Interviewer: The target is a PIN domain-containing protein from Cyanobacteriota.

Target sequence: MYLLDTDHLTILERGGQDAQILLARLSNINPNEVVATTIVTYEEQTRGWLSFMAKSRSLEAQVEAYQKLQQHIVNFCSIPVIGFETPAAAIFQNLKKTYPRLGPMDLKIAAIVIANNATLLTRNMSDFSKIKDLKAEDWTINSP

Starting minibinder: QRSPKMSEAYREILVRAVRRYLDDGSRNARFVAMMILNDYDGDISGFSDEDKELVREFQRRIR

The two are predicted to dock like this:
Amino acid sequence: MYLLDTDHLTILERGGQDAQILLARLSNINPNEVVATTIVTYEEQTRGWLSFMAKSRSLEAQVEAYQKLQQHIVNFCSIPVIGFETPAAAIFQNLKKTYPRLGPMDLKIAAIVIANNATLLTRNMSDFSKIKDLKAEDWTINSP
Amino acid sequence: QRSPKMSEAYREILVRAVRRYLDDGSRNARFVAMMILNDYDGDISGFSDEDKELVREFQRRIR
Repeated sequence: MYLLDTDHLTILERGGQDAQILLARLSNINPNEVVATTIVTYEEQTRGWLSFMAKSRSLEAQVEAYQKLQQHIVNFCSIPVIGFETPAAAIFQNLKKTYPRLGPMDLKIAAIVIANNATLLTRNMSDFSKIKDLKAEDWTINSP
Repeated sequence: QRSPKMSEAYREILVRAVRRYLDDGSRNARFVAMMILNDYDGDISGFSDEDKELVREFQRRIR
């Protein structure tokens, strides 16, 4: 199971060269592997869109903002969304004790990923690589 | 401005994803194909007749 972080989803929605690299890798995954995202990722993106809408003052800007919000809903309906459930909440409490300086939203994402024995796809390797037992990879760059 | 015309690289990724989904029902291939089609508003006007038929079959199956 691979879980897309906010940055990977944003790249897919934006398109371009980085999206091409990511899409090529996603198309080559074993058919039995699931690609999904987390409910915490959905929360982060939704807060970003609500903030963008609050800055749209003209009616023309509001029309564009609502169209983008509508497309955002459609995009999230295209893959599974993994919930923040009791096993992940227990892991989060332990992660918060062990990594008190990491952001609580990142620790919730990590907890969901660990609880599902998944790999997180993220550009934020500097923070997520600190978490023991978390598998994290950046699929927007050419590896190795 | 409308989405730029789909590059050959994107077309190849889309066609491979569509073929894989039609062959084995891969959910990842379906997701990849849907994201590319969304990014380009479903515009396949530059595709070969063969590739157009593959994409049309995909669109019928996911309805």

Designer: All structures and binding effects here, however plausible, are computed rather than measured.

Interviewer: The first step edits the binder with p.Asn28Trp/p.Ile36Leu. What happens?

Designer: It is predicted to bind worse, so the start remains the running best. Binder Asn28 originally hydrogen-bonds to the backbone of target Glu33 and Val35, while Ile36 rests on target Leu23. The variant cannot be placed reliably. Tryptophan may be too bulky so close to the target's backbone, but that is an inference.

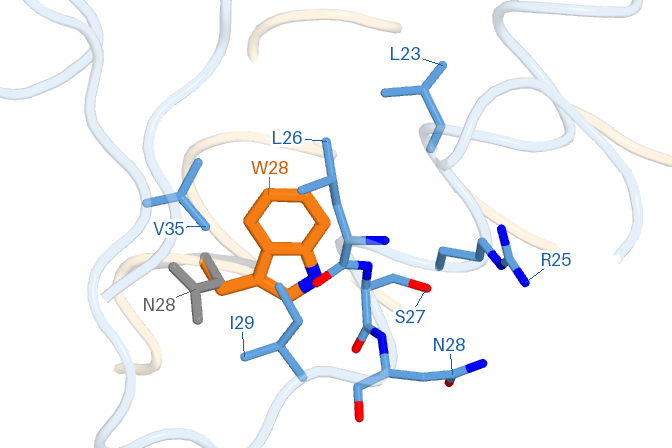
Binder p.Asn28Trp is overlaid on the earlier pose near target Leu26, Ile29 and Val35, with the old side chain gray, the new one orange and target residues blue. Throughout, dashed lines are the polar contacts of just the one model drawn; a bond that most other predictions lack is treated as absent in the text.

Interviewer: What about p.Asp24Tyr/p.Asp39Arg?

Designer: Predicted binding is essentially unchanged, and neither edit is kept. Where Asp39 only grazes the target, Arg39 hydrogen-bonds to the backbone of target Glu13 and Arg14. However, binder Met35 loses target Glu13, and Tyr24 finds no lasting partner. The gains and losses may cancel.

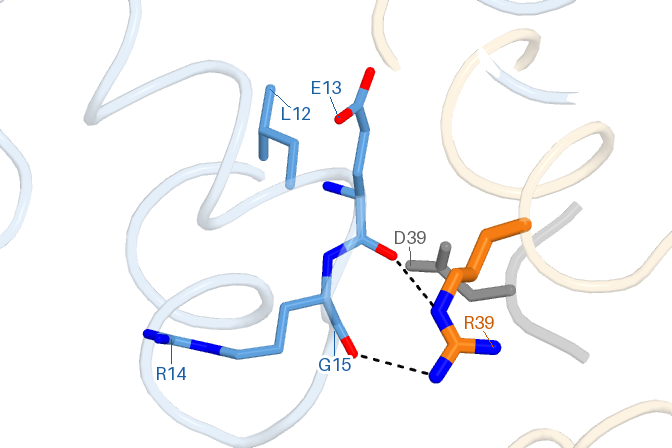
Binder p.Asp39Arg is shown with target Leu12, Glu13, Arg14 and Gly15.

Interviewer: And p.Arg16Lys/p.Met34His?

Designer: This design is predicted to bind better and becomes the running best. Binder Lys16 hydrogen-bonds to the target's Asn28, whereas arginine has no stable contact. His34 settles against target Ser78, which methionine only brushes. A shorter hydrogen-bond donor and a polar ring plausibly suit these polar partners, though either edit could supply the gain.

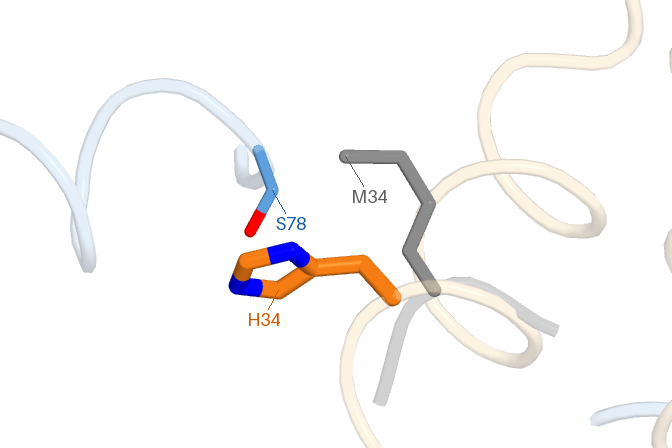
Binder p.Met34His appears beside target Ser78.

Interviewer: How does p.Arg27Asn/p.Asn28Ala/p.Asn38Gln fare?

Designer: Predicted binding is greatly improved, and all three edits carry forward. Binder Arg27 hardly reaches target Pro80, but Asn27 lies against target Val34 and hydrogen-bonds to the backbone of Val35. Ala28 trades asparagine's backbone bonds for nonpolar contact with target Ile29 and Val35. Gln38, a carbon longer than the unengaged asparagine, reaches target Gln71 and hydrogen-bonds to Asn75.

Elsewhere, binder Ser26 gains target Pro31, and binder Phe31 exchanges target Ser78 for Leu26. The second helix seems to seat more snugly, but no single edit can take the credit.

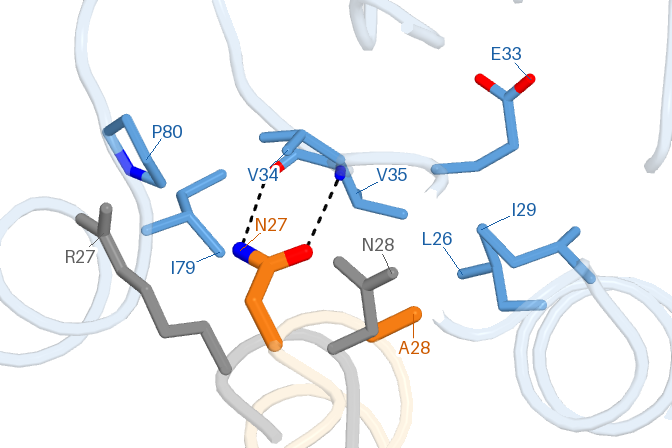
Binder p.Arg27Asn/p.Asn28Ala is shown with target Ile29, Glu33, Val34, Val35 and Pro80.

Interviewer: What does p.Pro4Lys/p.Tyr10Asp do?

Designer: The predicted effect is negative, so both are dropped. Binder Tyr10 hydrogen-bonds to the backbone of target Gly16 and Gln20 and leans on those residues and Leu23. Aspartate keeps only contact with Gln20, probably because it lacks the ring's reach and nonpolar face. A new bond from binder Ser7 to target Gln20 does not appear to compensate, and Lys4 merely skims target Arg14.

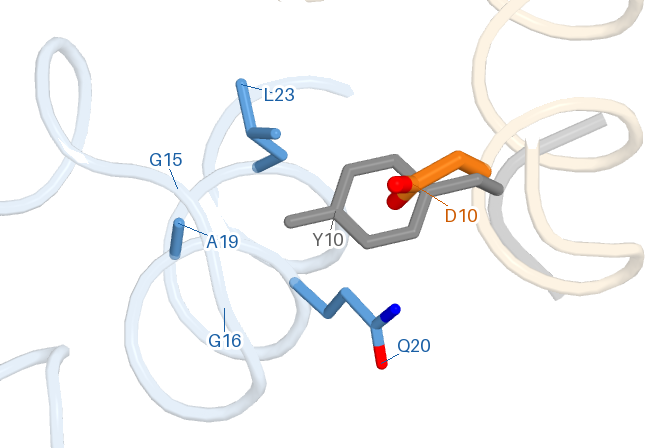
Binder p.Tyr10Asp is drawn with target Gly16, Gln20 and Leu23.

Interviewer: The next step is p.Arg30Tyr/p.Asp39Leu.

Designer: By the model, it is more likely to bind, and it becomes the running best. Tyr30 lies against target Ser78, replacing arginine's hydrogen bond to that residue's backbone. Leu39 fits against target Gly15, which aspartate scarcely meets. Glycine leaves its backbone exposed, perhaps offering leucine a surface to cover, though the two edits' contributions cannot be separated.

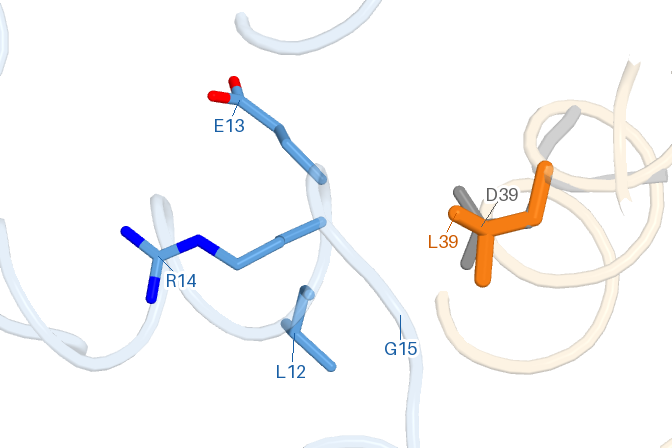
Binder p.Asp39Leu appears near target Leu12, Glu13, Arg14 and Gly15.

Interviewer: What comes of p.Ser26Tyr/p.His34Ser/p.Met35Arg?

Designer: Predicted binding is sharply reduced, and the running best stands. Arg35 gains a backbone bond to target Asn75 but gives up methionine's contacts with target Leu12 and Glu13. Ser34 loses target Ser78, as does binder Tyr30, and binder Gln38 no longer rests on target Gln71. Tyr26 simply keeps target Pro31. A charge in a partly nonpolar site, together with a missing ring, may loosen this helix.

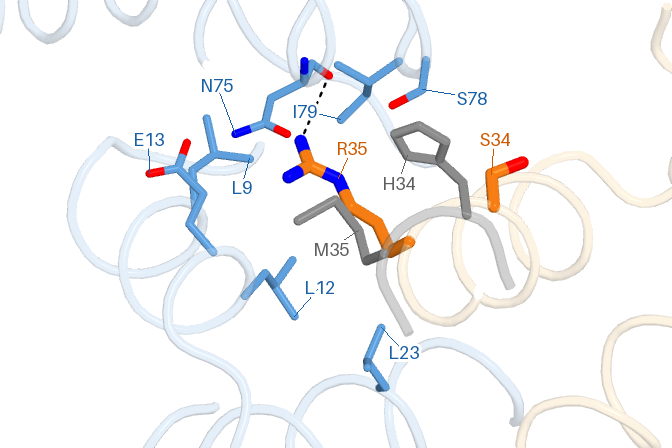
Binder p.His34Ser/p.Met35Arg is shown with target Leu12, Glu13, Asn75 and Ser78.

Interviewer: And p.Pro4Lys/p.Tyr10Asp again, on the current running best?

Designer: Again it is predicted to bind worse and is not kept. Asp10 and binder Ser7 both hydrogen-bond to target Gln20, but tyrosine's links to target Gly16 and Leu23 disappear. Binder Ala9 also leaves Gln20, and Lys4 holds nothing steadily. The new polar contacts seem a poor substitute for the ring.

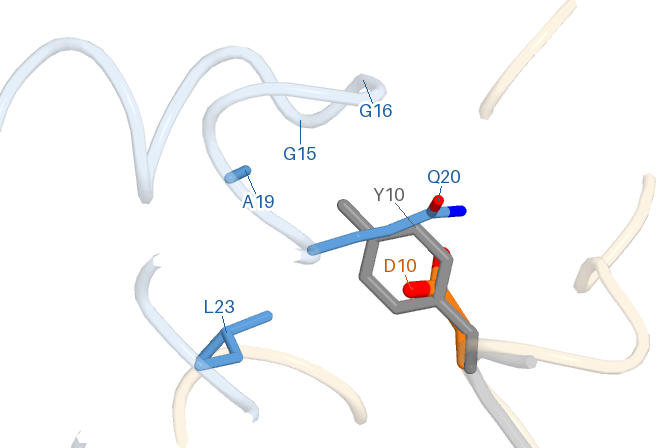
Binder p.Tyr10Asp is seen alongside target Gly16, Gln20 and Leu23.

Interviewer: How about p.Tyr10Arg/p.Phe31Tyr/p.Gln38Phe?

Designer: The model makes it less likely to bind, so it is set aside. Arg10 retains much of tyrosine's reach, although binder Ala9 loses target Gln20. Tyr31 meets the same target residues as phenylalanine, Leu4, Leu12, Leu26, Val35 and Ile79, but brings a hydroxyl into that greasy pocket. Phe38 touches target Glu13, Gln71 and Asn75 without glutamine's hydrogen bonds to the latter two. Any of these changes could be costly.

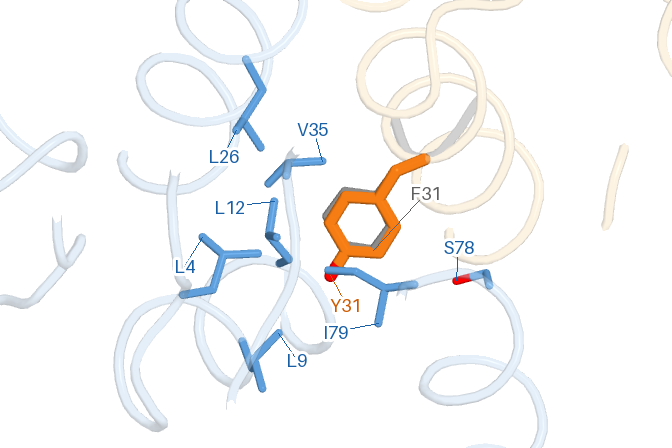
Binder p.Phe31Tyr sits among target Leu4, Leu12, Leu26, Val35 and Ile79.

Interviewer: What is the result of p.Ser7Arg/p.Ile13Met/p.Gln38Asn?

Designer: Predicted binding is reduced, and the edits are discarded. Asn38 seems too short to keep glutamine's bonds to target Gln71 and Asn75. Met13 preserves isoleucine's contacts with target Gln20, Leu23 and Ala24, while Arg7 has no steady partner. Binder Met6 and Tyr30 gain interactions, but binder Ala9, Lys16 and Val32 lose some, so the cause may be spread out.

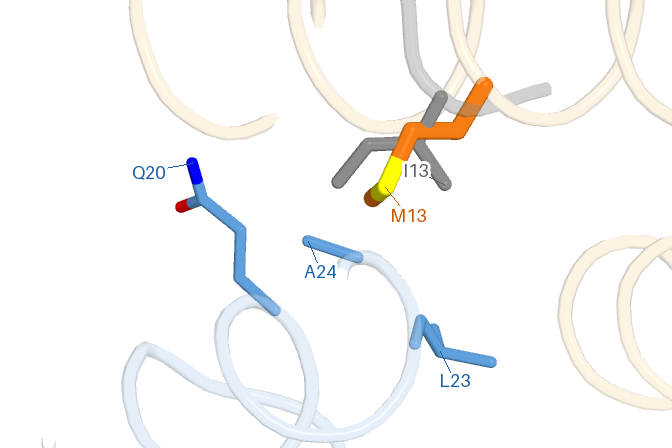
Binder p.Ile13Met is drawn with target Gln20, Leu23 and Ala24.

Interviewer: And p.Tyr10Asp/p.Tyr40His?

Designer: This pair is predicted to bind far worse and is dropped. Asp10 again holds only target Gln20, giving up Gly16 and Leu23. Neither residue at binder position 40 makes a stable target contact, so the contacts don't explain why this drop exceeds the earlier ones with aspartate.

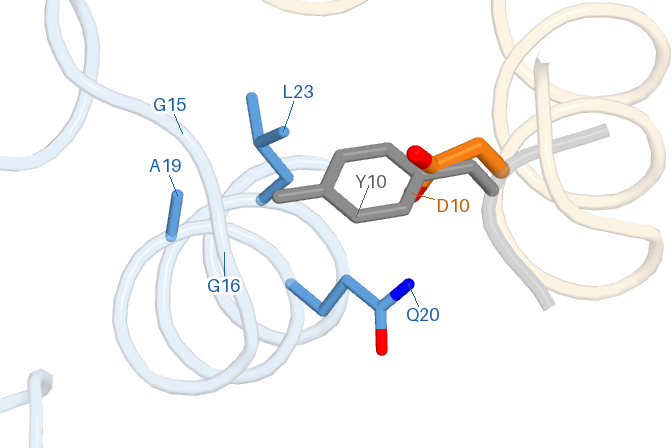
Binder p.Tyr10Asp appears with target Gly16, Ala19, Gln20 and Leu23.

Interviewer: What happens with p.Tyr10Glu/p.Arg20Leu?

Designer: The predicted effect is strongly negative, leaving the running best in place. Glu10, though longer than aspartate, still contacts only target Gln20. Binder Arg20 hydrogen-bonds to the backbone of target Ser27 and Ile29, which leucine's side chain cannot do. The first helix thus appears to lose its anchors at both ends of its contact face.

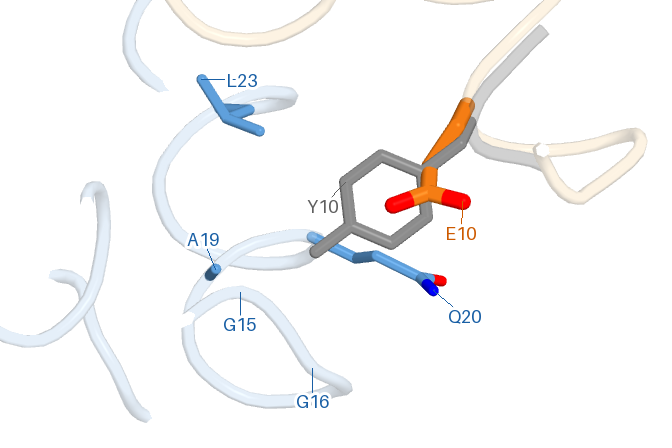
Binder p.Tyr10Glu is shown near target Gly16, Gln20 and Leu23.

Interviewer: How does p.Met35Lys/p.Ile36Thr compare?

Designer: It is less likely to bind, by the model, and is not retained. Lys35 loses methionine's close fit against target Leu12, Glu13 and Asn75, and the smaller Thr36 only brushes target Leu23. Binder Tyr30 and Gln38 lose packing too. This stretch of the binder seems to need nonpolar side chains facing the target's leucines.

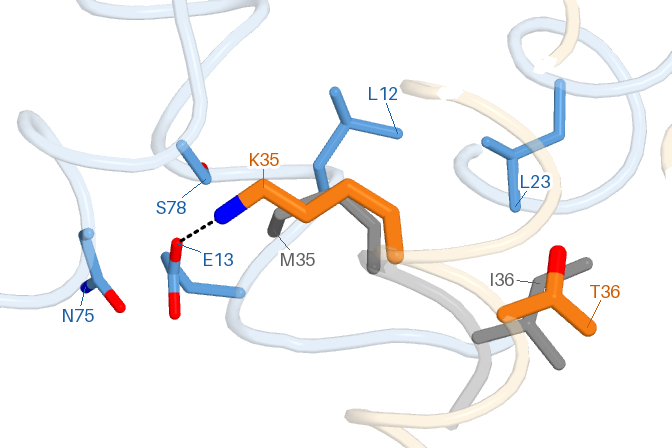
Binder p.Met35Lys/p.Ile36Thr is drawn with target Leu12, Glu13, Leu23 and Asn75.

Interviewer: And the step p.Gln1Asn/p.Arg20Leu/p.Leu39Phe?

Designer: Predicted binding is reduced, so nothing carries forward. Phe39 keeps target Gly15 and adds Arg14, while binder position 1 stays unengaged. Leu20 again forfeits the backbone bonds to target Ser27 and Ile29, the likeliest cause, although that edit is not isolated.

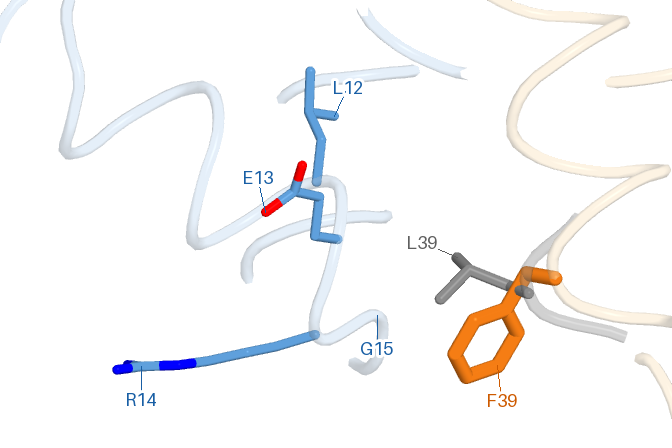
Binder p.Leu39Phe appears beside target Arg14 and Gly15.

Interviewer: What about p.Ile13Met/p.Phe31Ala?

Designer: That design is predicted to bind much worse and is set aside. Met13 keeps the same partners, but Ala31 nearly empties the hydrophobic pocket, leaving a faint touch on target Ile79. Binder Met35 shifts from target Glu13 and Asn75 to Leu23 and Ile79, and binder Gln38 stops resting on target Gln71. Losing the phenyl ring probably matters most.

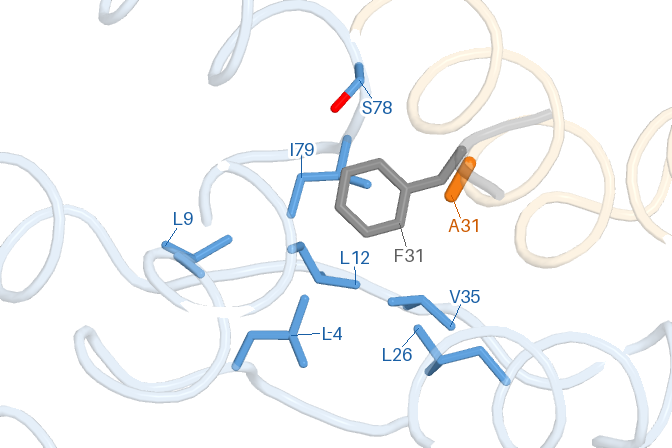
Binder p.Phe31Ala is shown among target Leu4, Leu12, Leu26, Val35 and Ile79.

Interviewer: What does p.Tyr10Ser/p.Arg20Glu/p.Ala28Leu give?

Designer: A large negative predicted effect, so the running best stays. Ser10 hardly reaches target Gln20, and Glu20 cannot donate arginine's hydrogen bonds. Leu28 adds target Leu26, and binder Lys16 gains a backbone bond to target Ser27, yet binder Ala9, Ile13 and Asn27 all lose packing. The missing anchors could explain the drop, leaving leucine's own effect uncertain.

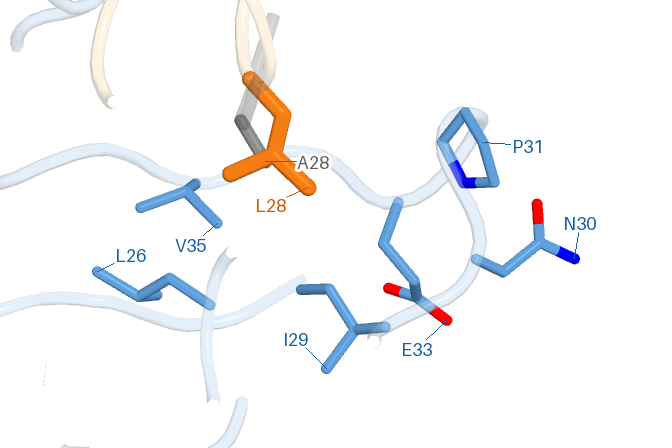
Binder p.Ala28Leu is drawn with target Leu26, Ile29 and Val35.

Interviewer: And p.Tyr10Ser/p.Asn27Tyr?

Designer: By the model, it is far less likely to bind, and both edits are dropped. They replace side chains that hydrogen-bond to the target's backbone, Tyr10 at target Gly16 and Gln20, and Asn27 at target Val35. No dependable binding arrangement emerges, so it is only a guess that serine is too short and tyrosine too large.

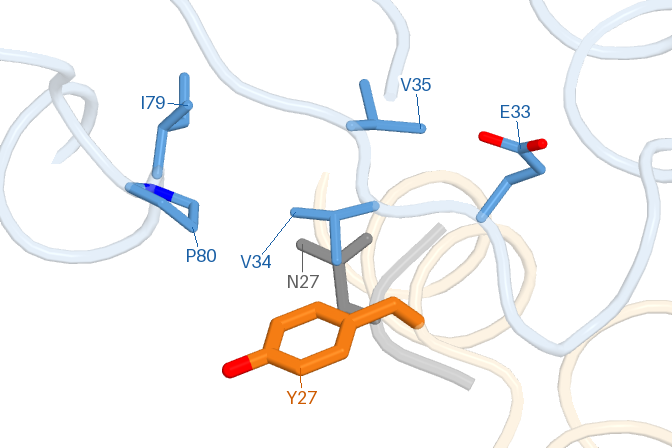
Binder p.Asn27Tyr appears with target Glu33, Val34, Val35 and Pro80.

Interviewer: How does p.Lys16Thr/p.Val32Phe fare?

Designer: Predicted binding is greatly reduced, and neither is kept. In the running best, Lys16 bonds to target Asn28, and Val32 nestles against target Leu23, Leu26 and Ser27. Threonine may fall short and phenylalanine may crowd the target's helix, but the variant's placement is too uncertain to show either.

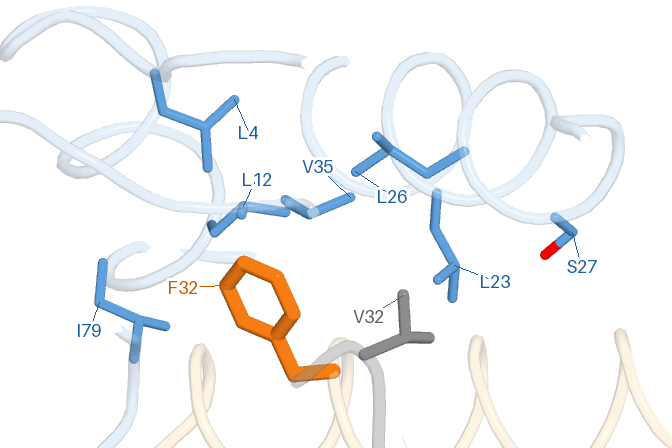
Binder p.Val32Phe is shown near target Leu23, Leu26 and Ser27.

Interviewer: Which design is best overall?

Designer: The one carrying p.Arg16Lys/p.Arg27Asn/p.Asn28Ala/p.Arg30Tyr/p.Met34His/p.Asn38Gln/p.Asp39Leu. It is predicted to bind far better than the start, with a confidently modelled interface.

Final sequence: QRSPKMSEAYREILVKAVRRYLDDGSNAAYFVAHMILQLYDGDISGFSDEDKELVREFQRRIR

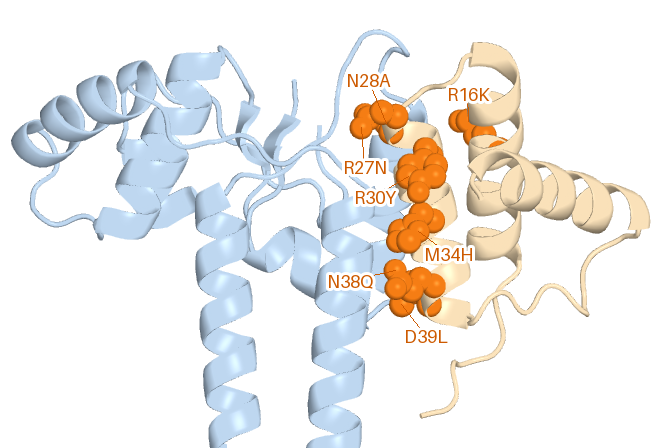
The whole final complex shows the target in pale blue and the binder in pale orange, with side chains that differ from the start as orange spheres.

Interviewer: So what does this target want from a binder?

Designer: The predictions favor a nonpolar center on the binder's second helix. Phe31 fills the pocket of target Leu4, Leu12, Leu26, Val35 and Ile79, flanked by the binder's compact Ala28 and Val32 and its hydrophobic Met35 and Ile36.

Around that center, they favor hydrogen-bonding side chains with suitable reach. Binder Tyr10, Arg20 and Asn27 engage the target's backbone, Lys16 meets target Asn28, and Gln38 meets target Gln71 and Asn75. The binder's Tyr30 and His34 rings cover target Ser78, and its Leu39 covers target Gly15.

They disfavor short or acidic residues at binder position 10, losing arginine at 20, shrinking the ring or adding a hydroxyl at 31, positive charge at 35, and large aromatics at 27, 28 or 32. Because every step combines edits, each of these preferences remains an inference.